# Minibinder variants against Ureaplasma dihydrofolate reductase

The starting design is a 66-residue minibinder that lays its second helix against Ureaplasma dihydrofolate reductase, supported by the following loop and third helix.

Target sequence: MLKLIWCQTLNGGISKNNKLPWYIKEELDHFYKTTKNHKIIMGKNTFDSLDQKPLNNRTNIIFSSIMQTPEDESYFVTNDFQQVLNDAKKEDIFIIGGKELFDIFLAYADVLIVSVLKDYYDCDLYMKVDYNNFNLDKQDVYDNFIVNYYSNKKEK

Starting design: MFEELKQQLKEAGESDISLEILYHFFRIFQLNYLYIEEDEPNGLSEEEKEELEKLIEEIIEKRKNQ

Co-folded model of the target and the binder:
């Protein structure tokens, strides 16, 4: 399944100055546990925000037309959109950001996993998602955020 | 490596960087050092991880109240 995972404010804010304006350990734990042992796909800006260090215990894939897979294969690089969709039919693949990558893959998403923060944070980048094609299947409630799990209503 | 990591957190907390940059630093710190299993390269004990996580929380709370 193709899965998109992100954290946002109530009004859809996802970053400020290409950084998360929050630090919430339990939300980071949720992200880590959810994506552990899976393929993760991110844009170059998101990878740069990780100091170009692959996340441990998962397969790191950078979606880029300008980067190259290193010889040590500590991460992989692709620009093959259709191959990502085909691979997502065989296994769970997580799109972890940023906004441009979410916008590209959203129309093909099987599952959205969305953390919604309780507190206000000033943002300069926002997700705008039409949830009409999704069912809210589950909510996990934490002290400072709620995780909403959406599944796509339509077969692809 | 534990004492060096502890000192890095303290120095970041005492710096004049914005809270946004401090949050980013702590997120990367968590991902790079605190989710690694104890028996993996650069692994910390669970007790050491708990101490560093508590220090992160204390620094954040102090900075929010300034």
């Amino acid at each position: 399944m193709l899965k998109l995972i992100w954290c946002q404010t109530l009004n859809g804010g996802i970053s400020k100055n290409n950084k998360l304006p929050w630090y919430i350990k339990e939300e980071l734990d949720h992200f880590y546990k959810t994506t552990k042992n899976h393929k993760i796909i991110m844009g170059k800006n998101t990878f740069d925000s990780l100091d170009q260090k692959p996340l441990n215990n998962r397969t790191n894939i950078i979606f880029s037309s300008i980067m190259q897979t290193p010889e040590d294969e500590s991460y992989f690089v692709t620009n093959d959109f259709q191959q990502v969709l085909n691979d997502a039919k065989k296994e769970d693949i997580f799109i972890i950001g940023g906004k441009e990558l979410f916008d590209i893959f959203l129309a093909y998403a099987d599952v959205l996993i969305v953390s919604v923060l309780k507190d206000y944070y000033d943002c300069d980048l926002y997700m705008k998602v039409d949830y009409n094609n999704f069912n809210l299947d589950k909510q996990d409630v934490y002290d400072n955020f709620i995780v909403n799990y959406y599944s796509n209503k339509k077969e692809k | 490596m534990f004492e060096e990591l502890k000192q890095q957190l303290k120095e970041a907390g005492e710096s004049d960087i914005s809270l946004e940059i401090l949050y980013h630093f702590f997120r990367i710190f968590q991902l790079n050092y605190l989710y690694i299993e104890e028996d993996e390269p650069n692994g910390l004990s669970e007790e050491e991880k708990e101490e560093l996580e508590k220090l992160i929380e204390e620094i954040i709370e102090k900075r929010k109240n300034q």

Binder Y23, F26, R27, Q30, I56 and I60 gather around the target's own Y23, a loop residue. Binder H24, I28, L31 and N32 meet target S49, L50, L55 and K53, respectively. Binder Y35 rests on target L28, D29 and Y32, while binder E37 and E53 form salt bridges with target K36 and K25.

All structures and changes in binding described here are computed, not measured. Each trial makes replacements in the reference, the best binder so far.

## Trial 1: I21→W/R27→K/I28→N

Carrying I21→W/R27→K/I28→N, the binder is predicted to bind far better than the starting design. W21 reaches target K19, where isoleucine had no lasting contact. N28 trades packing on target L50 for hydrogen bonds to target D51 and the S49 backbone, suggesting that this edge suits a polar residue. K27 keeps touching target L20 and L28 but loses arginine's backbone hydrogen bonds and its contact with target Y23. The variant becomes the reference.

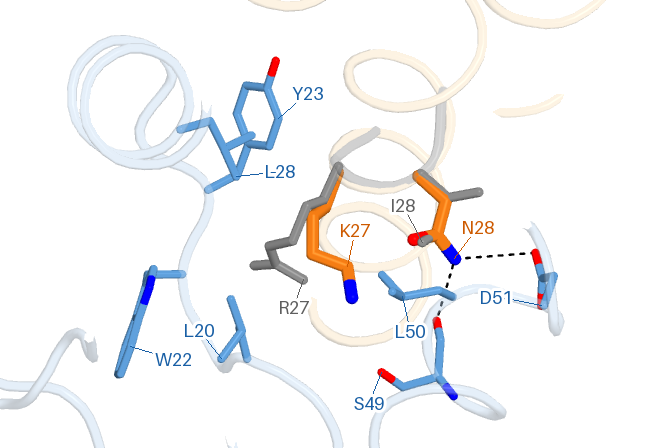
R27→K and I28→N, with old side chains gray and new ones orange, near target L20, W22, S49 and D51 in blue. These views use one predicted model apiece and draw its polar contacts as dashes; some don't hold up in repeat predictions, and the text doesn't count them.

## Trial 2: Y23→W/N28→H

Here Y23→W/N28→H sharply lowers predicted binding. In the reference, binder Y23 fits against target P21, W22 and Y23, and binder N28 bonds to target S49 and D51. The larger rings may crowd these sites, but the variant cannot be placed reliably, so its contacts are unknown.

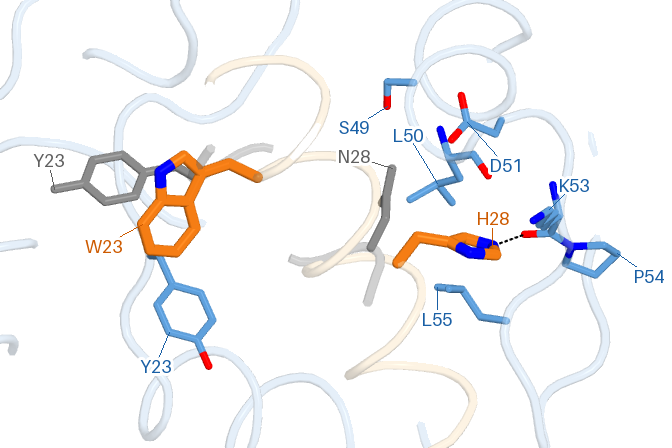
N28→H and Y23→W beside target Y23, S49, L50 and D51.

## Trial 3: E20→S/K27→R

Within the binding region, E20→S/K27→R favors modelled binding. S20 gives up glutamate's hydrogen bond to target N17 and salt bridge with target K19. The restored R27 regains target Y23 and a hydrogen bond to the target W22 backbone, while binder N28 picks up target L50. Arginine's broad hydrogen-bonding tip may suit this loop better than lysine does, though its effect is not isolated. Both replacements carry forward.

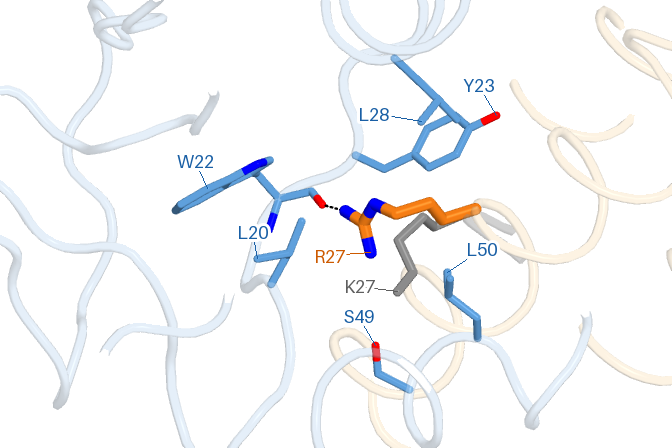
K27→R among target L20, W22, Y23 and L28.

## Trial 4: S20→T/E37→I

For the S20→T/E37→I variant, we'd expect much weaker binding than the reference's. S20 only grazes target K19 and L20, whereas E37 pairs with target K36. Isoleucine cannot keep that salt bridge, and threonine is a poor helix former, but no dependable pose emerges to support either explanation.

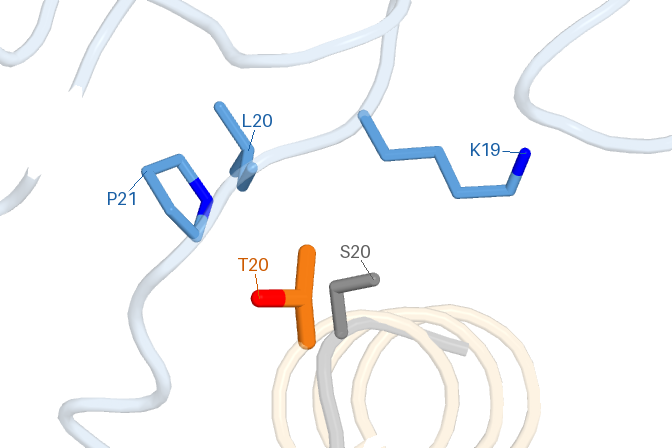
S20→T near target K19, L20 and P21.

## Trial 5: E40→G/E53→N

With E40→G/E53→N, computed binding comes out far weaker than for the reference. N53 still lies against target K25 but loses the salt bridge, and G40 drops a faint contact with target N57. Binder Q30 gains packing on target Y23. The lost charge pair, a looser binder loop, or both may be responsible.

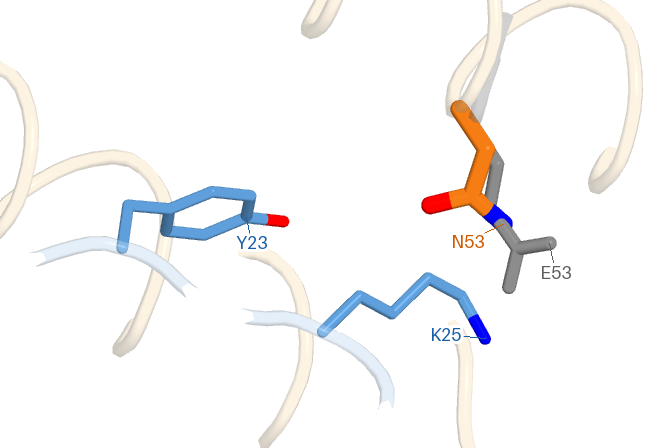
E53→N beside target Y23 and K25.

## Trial 6: Y23→F/R27→M

Carrying Y23→F/R27→M, the binder is severely impaired in predicted binding. F23 retains tyrosine's packing on target P21, W22 and Y23. M27 keeps only target L28, losing target L20, Y23 and the W22 backbone bond. The visible loss is at position 27, although the missing tyrosine hydroxyl could also matter.

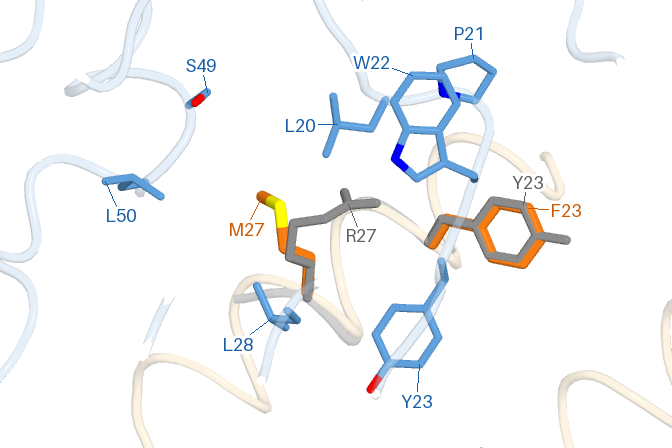
Y23→F and R27→M against target L20, P21, W22, Y23 and L28.

## Trial 7: F26→I/R27→L/E40→G

Here F26→I/R27→L/E40→G greatly lowers expected binding, and the variant's placement is uncertain. The replacements remove an aromatic ring from beside target Y23, arginine's ability to bond to the target W22 backbone, and a glutamate that skims target N57. Shorter aliphatic side chains may fit the target loop poorly.

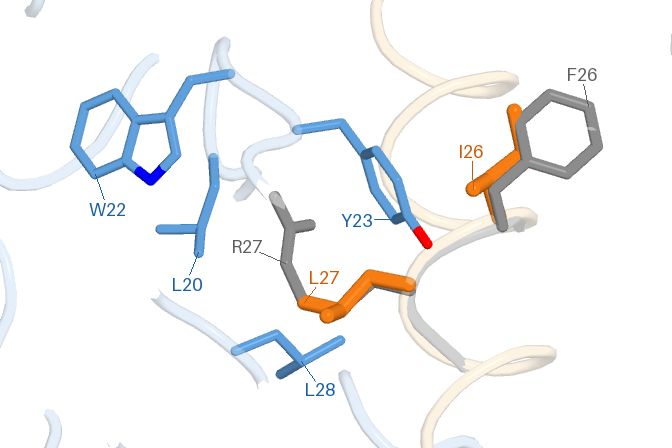
R27→L and F26→I, laid onto the earlier design's pose, with target L20, W22, Y23 and L28.

## Trial 8: F26→I/L31→H

In the binder's second helix, F26→I/L31→H strongly disfavors predicted binding. I26 still touches target Y23, and H31 keeps target L28 and L55 while its backbone bonds to target N56. Elsewhere, binder R27, N28 and Y35 lose packing on target Y23, L50 and D29, respectively, which suggests a poorer fit across the interface.

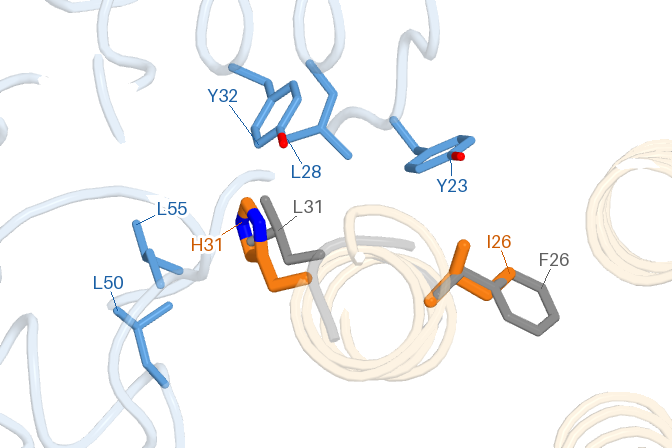
L31→H and F26→I near target Y23, L28, Y32 and L55.

## Trial 9: W21→E/E53→Y

For W21→E/E53→Y, we'd expect stronger binding than the reference's. E21 keeps the contact with target K19 and adds a salt bridge. Y53 gives up the salt bridge with target K25 but still lies along that lysine. Binder Q30 gains packing on target Y23 and K25 and a bond to the K25 backbone, while binder Y35 leaves target L28. The new charge pair and the closer seating of Q30 may both help. This variant becomes the reference.

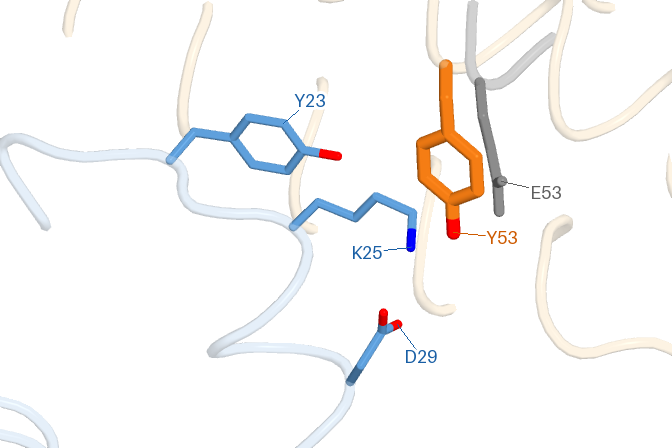
E53→Y with target Y23, K25 and D29.

## Trial 10: N28→Q/Q30→V

With N28→Q/Q30→V, modelled binding comes out much weaker. Q28 rests on target L50 instead of bonding to target S49 and D51, perhaps because it is too long for that geometry. V30 touches target Y23 and L28 but cannot supply glutamine's hydrogen bonds to target Y23, D29 and the K25 backbone.

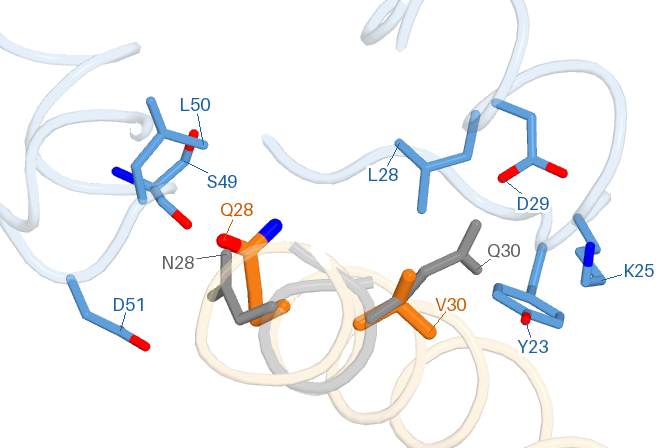
Q30→V and N28→Q near target Y23, K25, D29, S49 and D51.

## Trial 11: L31→V/Y53→W

Carrying L31→V/Y53→W, the binder is predicted to fall far behind the reference. V31 still meets target L28 and L55, and W53 still meets target K25. The unchanged partners leave the drop unexplained.

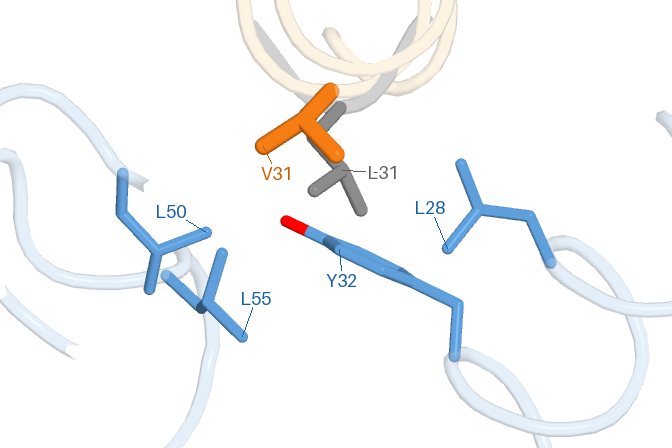
L31→V among target L28, Y32, L50 and L55.

## Trial 12: Q30→F/Y53→L

Here Q30→F/Y53→L lowers computed binding steeply. F30 preserves packing on target Y23, K25 and L28 but none of glutamine's hydrogen bonds, and L53 stays on target K25. Binder N32 and Y35 gain contacts with target K53 and N56. One possible cost is that the ring covers polar target groups without satisfying them.

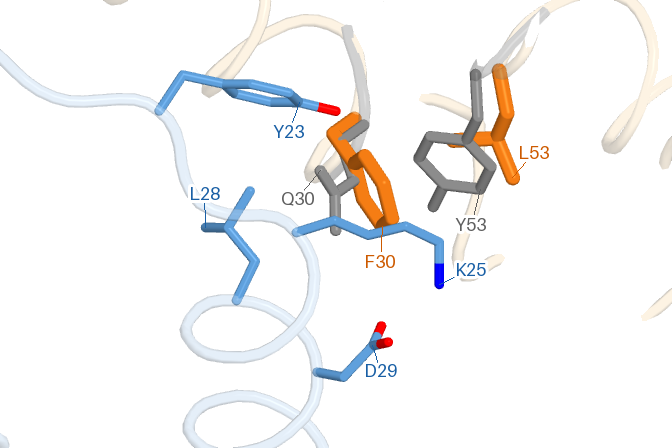
Q30→F and Y53→L beside target Y23, K25, L28 and D29.

## Trial 13: H24→E/Q30→K/L31→E

On the binding face, H24→E/Q30→K/L31→E heavily disfavors predicted binding, despite new salt bridges to target K19, D29 and R58, respectively. K30 loses target Y23 and brings its positive charge close to target K25. E31 loses target L28, and binder N28 no longer bonds to target D51. Repulsion and the cost of burying charges plausibly outweigh the new pairs.

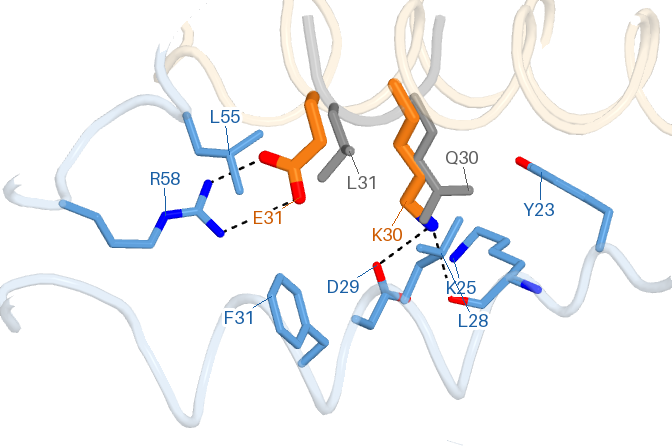
Q30→K and L31→E near target K25, L28, D29, L55 and R58.

## Trial 14: E21→Q/Y53→L

For the E21→Q/Y53→L variant, we'd expect weaker binding than the reference's. Neutral Q21 loses the salt bridge and only brushes target K19, while L53 remains against target K25. The missing charge is a plausible cause, but the smaller side chain at position 53 may contribute.

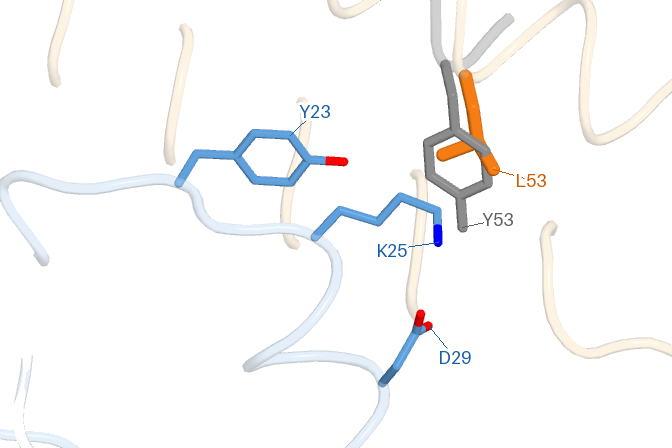
Y53→L near target Y23, K25 and D29.

## Trial 15: F26→A/N32→E

With F26→A/N32→E, predicted binding comes out about equal to the reference. A26 still touches target Y23. E32 turns a marginal contact with target K53 into packing and a salt bridge, and its backbone bonds to target N56. These gains may offset the lost ring, or neither replacement may matter much. The reference is kept.

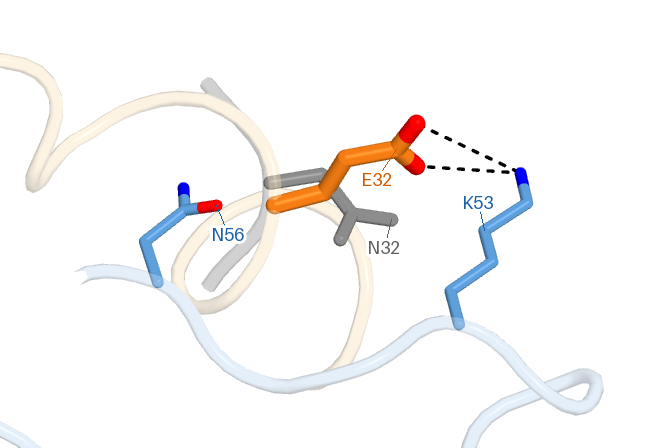
N32→E beside target K53 and N56.

## Trial 16: Y23→Q/F26→D/Q30→S

Carrying Y23→Q/F26→D/Q30→S, the binder is greatly impaired in modelled binding and has no trustworthy pose. All the replaced residues contact target Y23 in the reference, so smaller polar side chains probably dismantle the enclosure around that ring.

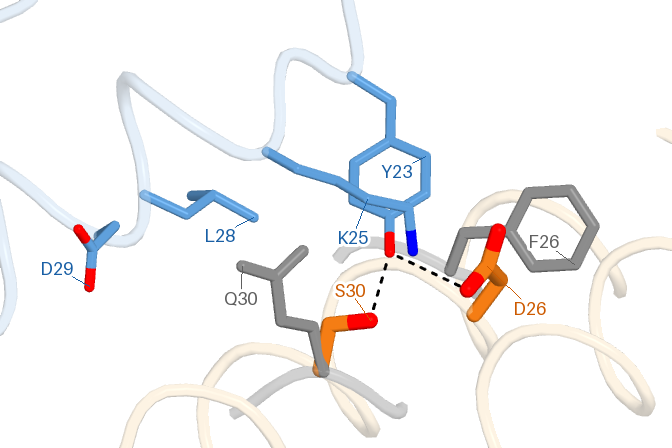
Q30→S and F26→D with target Y23, K25, L28 and D29.

## Trial 17: F26→M/L31→W

Here F26→M/L31→W lowers expected binding. M26 stays on target Y23, and W31 extends beyond target L28 and L55 to target F31, Y32 and R58. The contacts do not explain the decline, and a wider footprint need not mean a better fit.

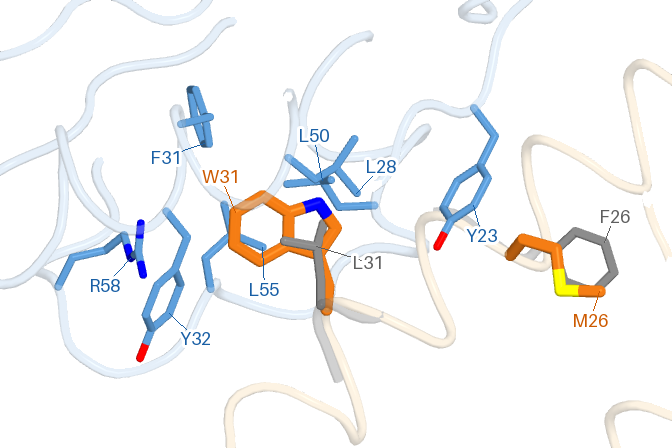
L31→W and F26→M among target Y23, F31, Y32, L55 and R58.

## Trial 18: R27→Y/N28→F/Y53→R

Across the interface, R27→Y/N28→F/Y53→R strongly disfavors computed binding, and the bound arrangement is unresolved. Bulky rings may not fit where R27 met target L20 and L28 and where N28 bonded to target S49 and D51. R53 could also repel target K25, against which tyrosine rested.

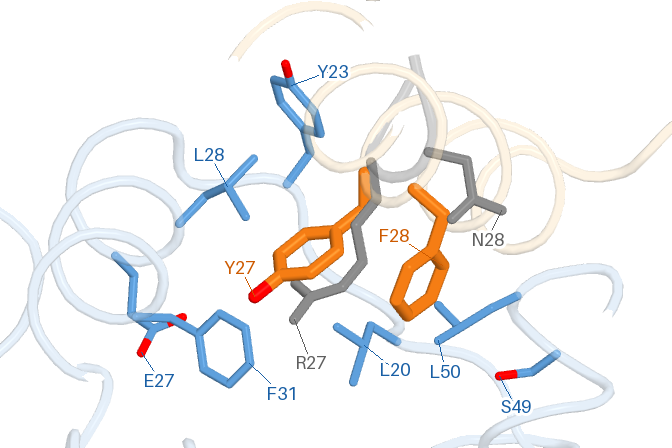
R27→Y and N28→F near target L20, L28, F31, S49 and L50.

## Trial 19: S20→E/Q30→M

For S20→E/Q30→M, we'd expect weaker binding than the reference's. E20, like serine, hardly reaches target K19. M30 keeps glutamine's packing without its hydrogen bonds, while binder Y35 gains packing on target L28 and a backbone bond to target Y32. This again suggests that packing alone is a poor substitute for the amide at position 30.

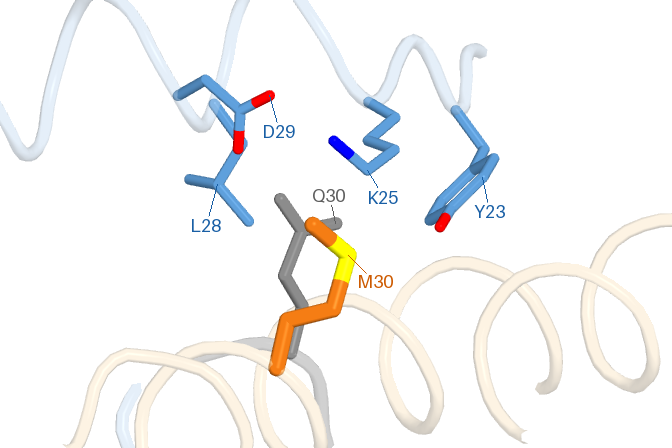
Q30→M beside target Y23, K25, L28 and D29.

## The highest-ranked design

The trial 9 variant is the best overall. It carries E20→S/I21→E/I28→N/E53→Y relative to the start, has a confidently modelled interface, and is predicted to bind far better.

Final sequence: MFEELKQQLKEAGESDISLSELYHFFRNFQLNYLYIEEDEPNGLSEEEKEELYKLIEEIIEKRKNQ

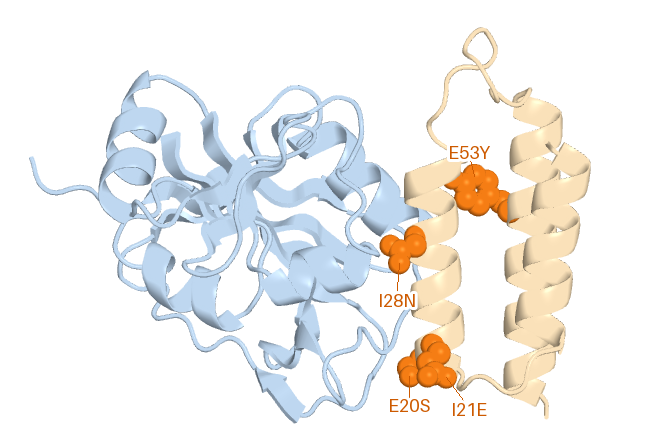
The final complex, with the target pale blue, the binder pale orange and side chains that differ from the start as orange spheres.

## What this target wants from a binder

Every trial changes several positions, so individual preferences are inferences. The predictions favor enclosing target Y23 with binder Y23, F26, Q30, I56 and I60, although alanine is tolerated at position 26 alongside E32. They favor glutamine at binder position 30, bonding to target Y23, K25 and D29, arginine at 27 along target L20 and L28, and a medium-sized hydrophobic leucine at 31 against target L28 and L55.

Around this core, the favored binder has an acidic residue at 21 facing target K19, a short amide at 28 for target S49 and D51, and tyrosine at 53 along target K25. Binder Y35 contacts target D29 and Y32 but, like I56 and I60, is never varied.

The predictions disfavor variants that trade Q30's hydrogen bonds for packing alone, put uncharged side chains at 27 or rings at 28, or make position 31 polar, smaller or much bulkier. Extra salt bridges are best avoided when they cost core packing or bring like charges together.